The target is the T9SS type A sorting domain-containing protein from Kaistella carnis.

Target sequence: MQITQSVLAVSDSQKSQVSVYPNPTSDFIKIQNVKELQNVRIFDMSGKIVNETSSSHIDVRNLSAGQYILNIYSGNEVISRKFIKK

Starting minibinder sequence: SEEERLARELGRVAKSKPNFMERYNAAEELLERNPQFRLYGIEPDKDGMANIYTRHKGYNVRFVYEDGRYRVRKRRQ

Computed backbone of the complex, before any changes:
Amino acid sequence: MQITQSVLAVSDSQKSQVSVYPNPTSDFIKIQNVKELQNVRIFDMSGKIVNETSSSHIDVRNLSAGQYILNIYSGNEVISRKFIKK
Amino acid sequence: SEEERLARELGRVAKSKPNFMERYNAAEELLERNPQFRLYGIEPDKDGMANIYTRHKGYNVRFVYEDGRYRVRKRRQ
């Protein structure tokens, strides 16, 4: 299943290859195929930051079950993905 | 302009939603109907409004919520 619309709308082929898994997740998220990852922010339903890291391997065990937005910052770009925490 | 029309429509759909996640979803849906604006990212501001990052005709076109409305910010790619 294609999880994010922004990846599929890419004319710059690199965005279509960014993957975030597993989804759903209970424990962690991995980000693959990102050039020069600078930062990652996770937002809850209200848009509040609930995690911020520069790592492509992210422990999410402390998050409540629900939907979240993952923003990946690379260069001057923001790439957004949705995920479900169990 | 086409950008300003979209900015007004983004404002209309976003204001009808109660939180960032629903505003995010509404913006995605609107951009699906406007595919000439290629969506690559959405970021909340401090109030949970969705700032929308797109590409259009060789420009980075950002829709930034400010002072009760979306403003268009353009920069050549």

Every structure here, and every gain, loss or tie in binding, is a computational estimate rather than a measurement.

The first mutant puts asparagine in place of the binder's Glu43, a first-strand residue that forms a salt bridge with target Arg41 and both hydrogen-bonds to and rests against target Tyr73. Predicted affinity drops sharply relative to the starting sequence, which remains the working design. No reliable bound structure emerges. Asparagine is shorter and uncharged, so it probably cannot keep the pairing with the arginine.

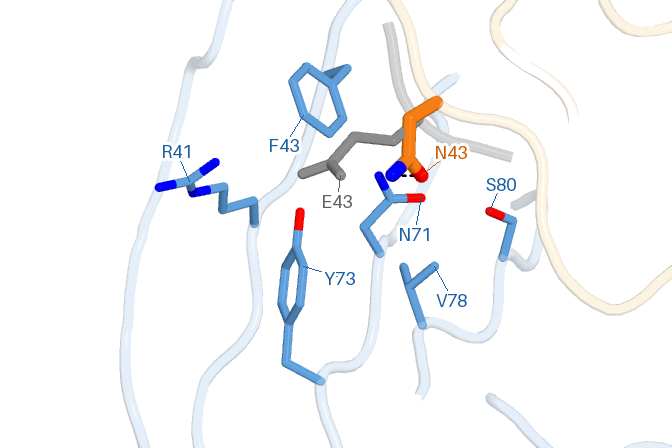
Asparagine (orange) in place of Glu43 (gray), with target residues in blue, including Arg41, Asn71 and Tyr73. Throughout, dashed lines are the polar contacts of just the one model drawn; some don't hold up in repeat predictions, and the text doesn't count them.

Next come methionine in place of Phe20, histidine in place of Tyr24, lysine in place of Leu39 and serine in place of Tyr40. On the second helix, Phe20 touches target Met45, Ser46, Gly47 and Ile69, while Tyr24 covers Ile69, Ser80 and Lys82. On the first strand, Tyr40 meets target Val78 and Leu39 has no regular partner. Under these swaps, modelled binding is far worse. The binder cannot be placed with confidence; lost aromatic packing is a plausible cause, though no swap is isolated.

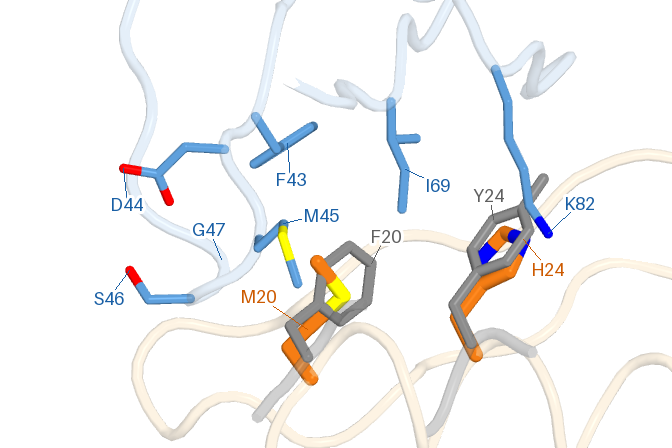
Methionine in place of Phe20 and histidine in place of Tyr24, near target Met45, Gly47, Ile69 and Lys82.

Proline goes in place of Leu39, which makes no lasting target contact. Set against the working design, this mutant's computed affinity comes out about even, and it is not kept. The proline touches target Leu8, apparently to little effect.

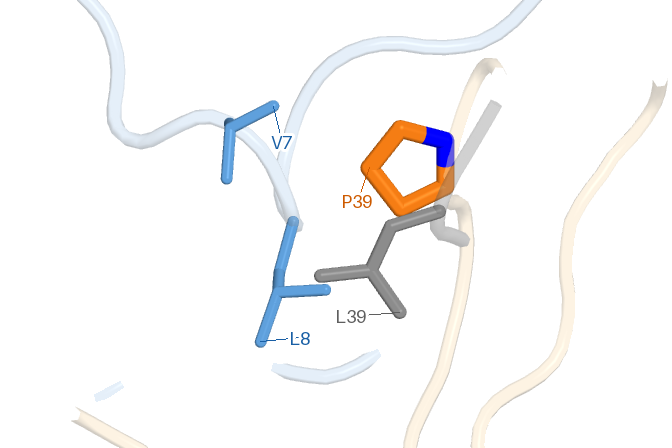
Proline in place of Leu39, beside target Val7 and Leu8.

Another mutant has isoleucine in place of Glu28, a second-helix residue salt-bridged to target Lys82. Compared with the working design, its predicted binding is judged worse. Ile28 finds no steady partner, binder Phe20 loses its backbone hydrogen bond with target Met45, and binder Glu43 no longer rests on target Tyr73. Removing a negative charge near the lysine may loosen the wider fit.

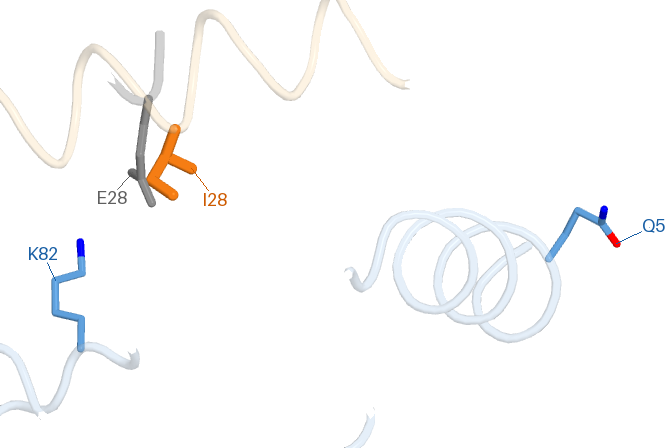
Isoleucine in place of Glu28, with target Gln5 and Lys82.

Serine in place of Glu28 is combined with glycine in place of Pro44, tryptophan in place of Tyr53 and tyrosine in place of Arg75. Glu28 pairs with target Lys82, first-strand Pro44 lies against target Phe43 and Gly47, and second-strand Tyr53 meets target Val78; fourth-strand Arg75 has no stable contact. This binder is predicted to underperform the working design badly. It has no dependable docked arrangement. Losing the proline's packing and stiffness could contribute, but so could the other changes.

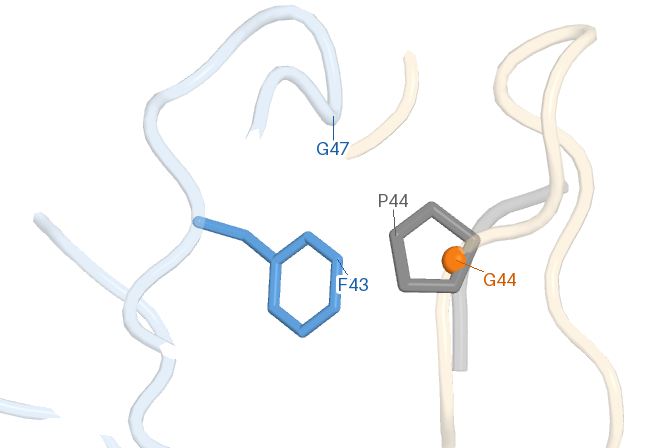
Glycine in place of Pro44, opposite target Phe43 and Gly47.

Valine goes in place of Ile52, a second-strand residue with no persistent target contact. The computed effect is to strengthen binding greatly, and this mutant becomes the working design. Val52 has no persistent contact either, so the contacts do not explain the gain. A slightly smaller side chain that still favors a strand might help the binder's own fold settle.

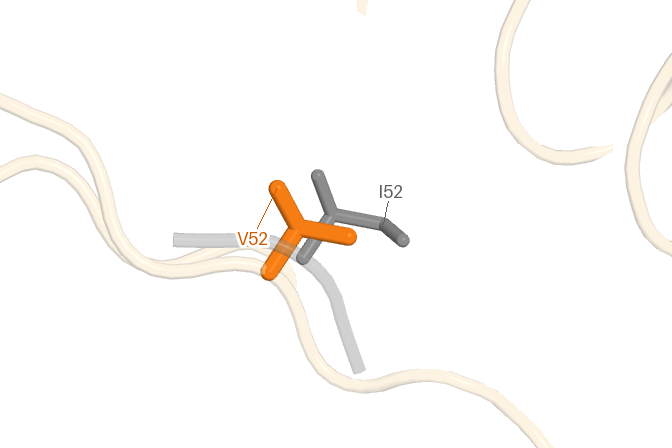
Valine in place of Ile52, with no target residue near enough to draw.

The first strand now takes glutamate in place of Arg38, serine in place of Leu39, lysine in place of Ile42 and phenylalanine in place of Glu43. Arg38 and Leu39 lack steady partners, Ile42 hydrogen-bonds through its backbone to target Asn71 and Ser80, and Glu43 holds target Arg41 and Tyr73. Expected affinity falls far below that of the working design. No convincing complex forms in the model. Loss of the acid at position 43 is again a suspect, though the swaps cannot be separated.

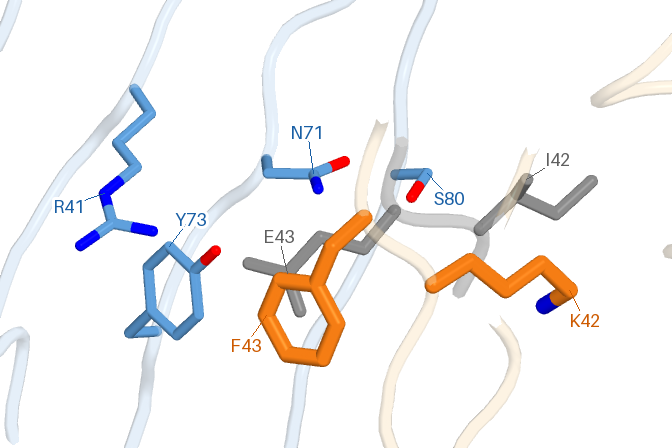
Phenylalanine in place of Glu43 and lysine in place of Ile42, near target Arg41, Asn71, Tyr73 and Ser80.

The next mutant has proline in place of Gly11 in the first helix, proline in place of Leu39, and, on the third strand, isoleucine in place of Asn60 and arginine in place of Val64. None of the old residues consistently touches the target. With these swaps, predicted binding is better, and all four enter the working design. Pro39 sits against target Glu77 and Ile79, and Ile60 reaches target Asn76, while Pro11 and Arg64 make no steady contact. Binder Tyr40 gives up its packing with target Glu77 and Val78. The new packing may help, but Pro39 alone was neutral earlier, and no single swap can take the credit.

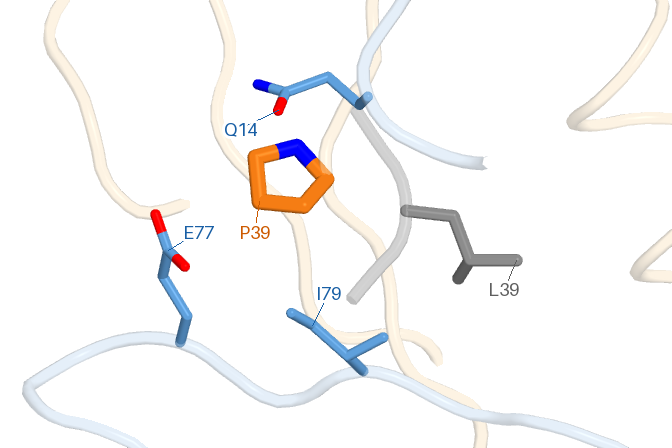
Proline in place of Leu39, with the old binder laid onto the new pose beside target Gln14, Glu77 and Ile79.

Leucine in place of Phe20 comes with glutamine in place of Ile42, tyrosine in place of Arg55 and leucine in place of Gln77. Phe20 contacts target Met45 through Gly47 and Ile69, Ile42 bonds to target Asn71 and Ser80, and second-strand Arg55 forms a salt bridge with target Glu77; the binder's terminal Gln77 has no regular partner. Against the working design, modelled affinity comes out far behind.

The binder shifts. Leu20 keeps target Met45 and Ile69 but leaves Ser46 and Gly47, Gln42 bonds only to target Asn71, and Tyr55 touches target Val10 instead of Glu77. Binder Met21 and Tyr40 lose their backbone bonds to target Met45 and Ser80, respectively. Fresh packing, of binder Asn19 on target Met45 and binder Met21 on target Lys82, seems too little to compensate.

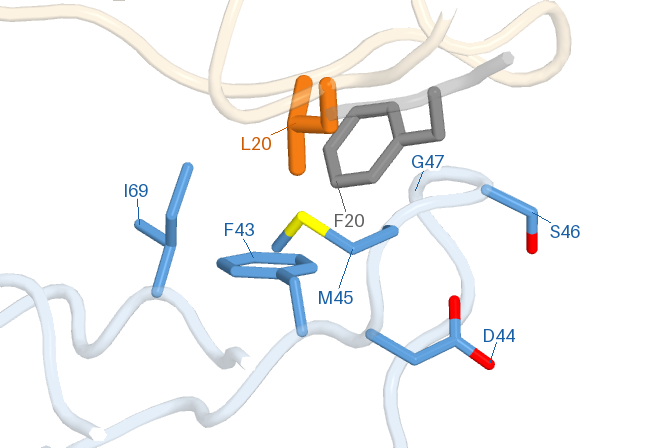
Leucine in place of Phe20, among target Met45, Ser46, Gly47 and Ile69.

Tyrosine goes in place of Glu28, which at this stage only grazes target Lys82. Weighed against the working design, its computed binding is judged much worse. Tyr28 makes no lasting contact. So faint a lost interaction hardly explains the drop; a bulky neutral ring may simply suit the lysine's surroundings less well than an acid.

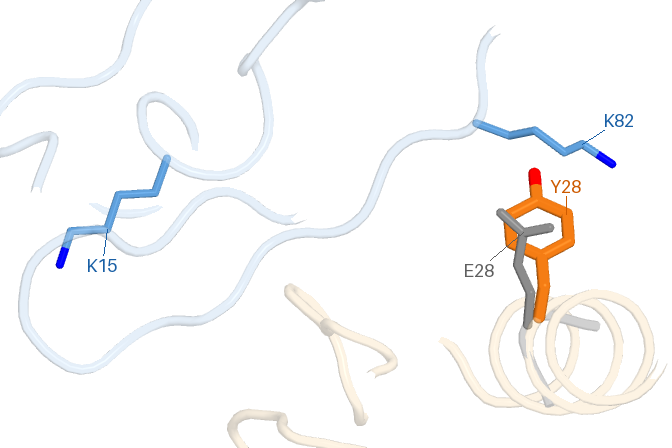
Tyrosine in place of Glu28, with target Lys15 and Lys82.

On the same helix, aspartate goes in place of Asn25, which hydrogen-bonds to target Lys82. This binder is predicted to roughly match the working design, so Asn25 stays. Asp25 forms a salt bridge with the lysine, whose benefit may be offset by the cost of drawing water away from a charged group.

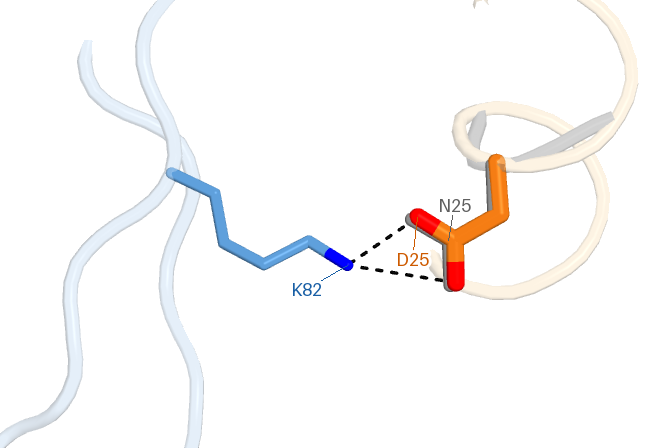
Aspartate in place of Asn25, next to target Lys82.

Methionine in place of Tyr24 is joined by alanine in place of Gly41, arginine in place of Glu43 and lysine in place of Arg55. Tyr24 covers target Ile69, Ser80 and Lys82, and first-strand Gly41 pairs backbone to backbone with target Val78. Glu43 and Arg55 form salt bridges with target Arg41 and Glu77, respectively. The expected effect is to weaken binding severely. The model yields no trustworthy pose. Repulsion between the new Arg43 and target Arg41 is one possible cause among several.

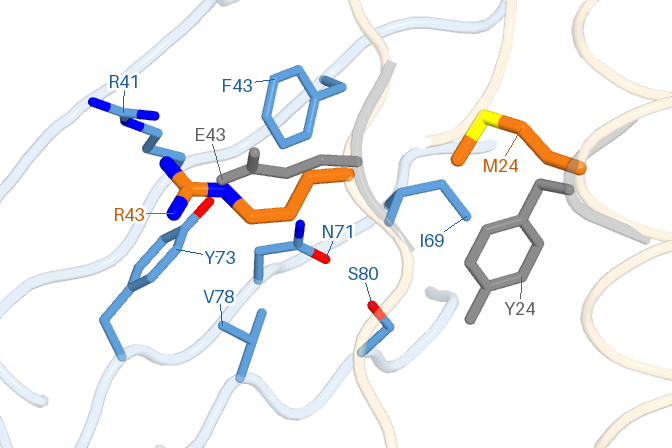
Arginine in place of Glu43 and methionine in place of Tyr24, laid onto the earlier design's pose near target Arg41, Ile69, Tyr73 and Ser80.

Proline goes in place of Ala50, a second-strand residue without a stable target contact. Predicted affinity rises relative to the working design, and the swap is carried forward. Pro50 gains no contact that would account for this. Its ring may restrict the backbone to a shape suited to binding.

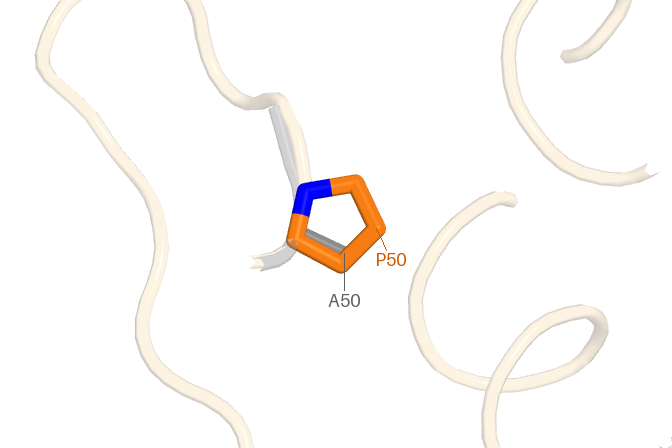
Proline in place of Ala50, with no target residue close enough to show.

Asparagine goes in place of Tyr40, whose backbone hydrogen-bonds with that of target Ser80. Under this swap, modelled binding is essentially unaffected, and Tyr40 is retained. Asn40 only brushes target Val78, Ile79 and Ser80, and the salt bridge from binder Glu28 to target Lys82, present again in the working design, disappears. Neither the ring nor that bridge appears essential here.

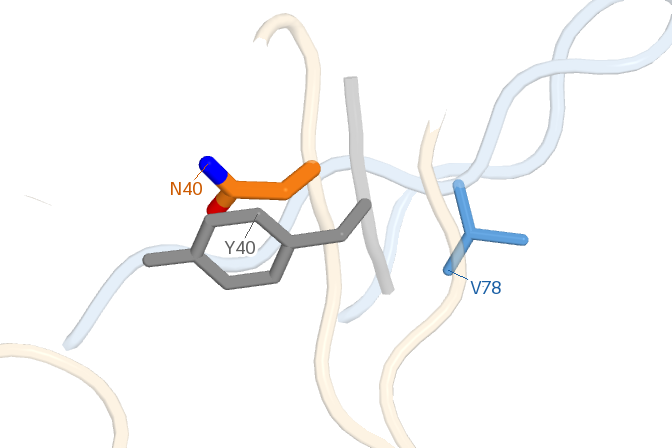
Asparagine in place of Tyr40, beside target Val78.

The following mutant has aspartate in place of Glu28, the salt-bridge partner of target Lys82. Its computed affinity comes out about level with the working design, which keeps Glu28. The shorter Asp28 makes no steady contact. Since isoleucine and tyrosine fared worse here, negative charge or polarity probably matters more than a direct bridge.

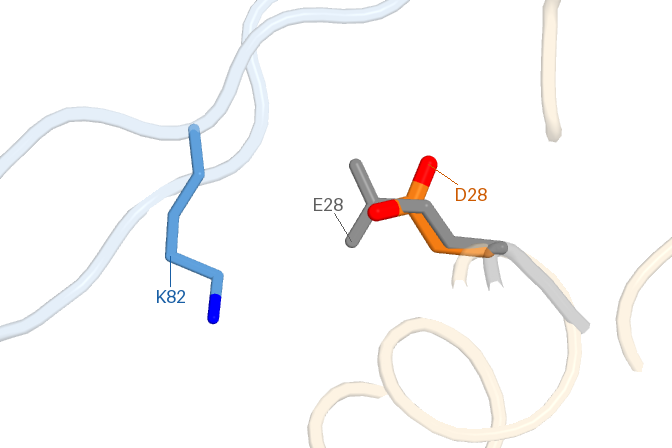
Aspartate in place of Glu28, with target Lys82.

Phenylalanine in place of Tyr24 accompanies leucine in place of Pro39, arginine in place of Tyr53 and tyrosine in place of Arg55. Tyr24 lies over target Ile69, Ser80 and Lys82, while the other three cover target Glu77 through Ile79. Beside the working design, predicted binding is judged far worse. Phe24 preserves the packing, Leu39 makes a backbone hydrogen bond to target Lys15, and Arg53 bonds to the backbone of target Asn76. Tyr55 has no regular partner, and binder Tyr40 loses its bond with target Ser80. The damage likely lies along this stretch of the target, including the lost Glu77 salt bridge, though no swap is tested alone.

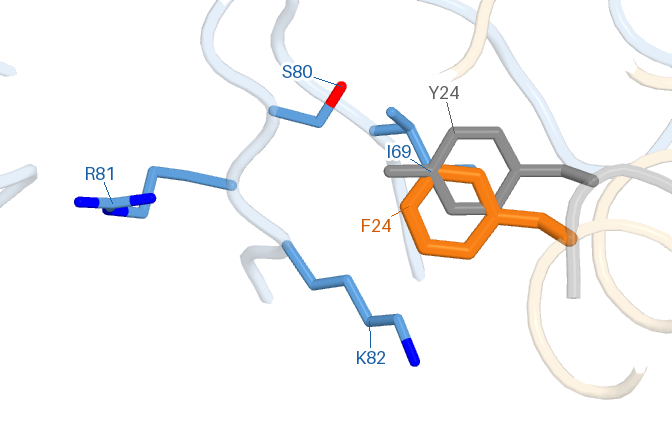
Phenylalanine in place of Tyr24, near target Ile69, Ser80, Arg81 and Lys82.

Alanine goes in place of Pro44, which rests against target Phe43 and Gly47. This binder is expected to underperform the working design by a wide margin. Ala44 still touches target Gly47 but no longer reaches Phe43. The proline ring probably supplies both a nonpolar surface for that aromatic side chain and useful backbone rigidity.

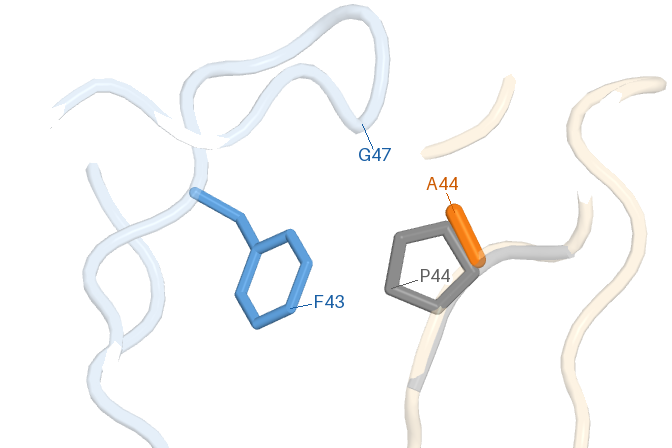
Alanine in place of Pro44, opposite target Phe43 and Gly47.

The best design overall carries Pro11, Pro39, Pro50, Val52, Ile60 and Arg64. It is predicted to bind far better than the start, with a confidently modelled interface.

Final sequence: SEEERLARELPRVAKSKPNFMERYNAAEELLERNPQFRPYGIEPDKDGMPNVYTRHKGYIVRFRYEDGRYRVRKRRQ

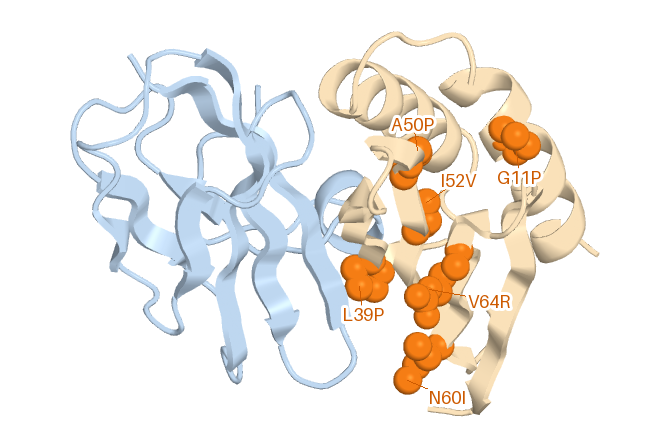
The whole final complex, with the target pale blue, the binder pale orange and side chains that differ from the start as orange spheres.

Against this target, the predictions favor a binder strand whose backbone, at positions 40 to 42, hydrogen-bonds to target Val78, Ser80 and Asn71. The clearest side-chain preferences follow directly: glutamate at 43 for target Arg41 and Tyr73, and proline at 44 for target Phe43. Single swaps at either carry large predicted costs.

On the second helix, the favored design sets Phe20, Met21 and Tyr24 against the nonpolar surface around target Met45 and Ile69. Near target Lys82, position 25 accepts asparagine or aspartate, and position 28 does best with an acid. Binder Pro39, Tyr53, Arg55 and Ile60 cover target Asn76 through Ile79, with the arginine complementing Glu77. Support for this group, and for the helix aromatics, rests on contacts and combined swaps, so it is less certain.

Away from the contacts, the predictions favor valine at 52 and proline at 50, possibly for the binder's own shape. They argue against removing the acid at 43, shrinking Pro44, placing a bulky uncharged residue at 28, or replacing several established contact residues at once.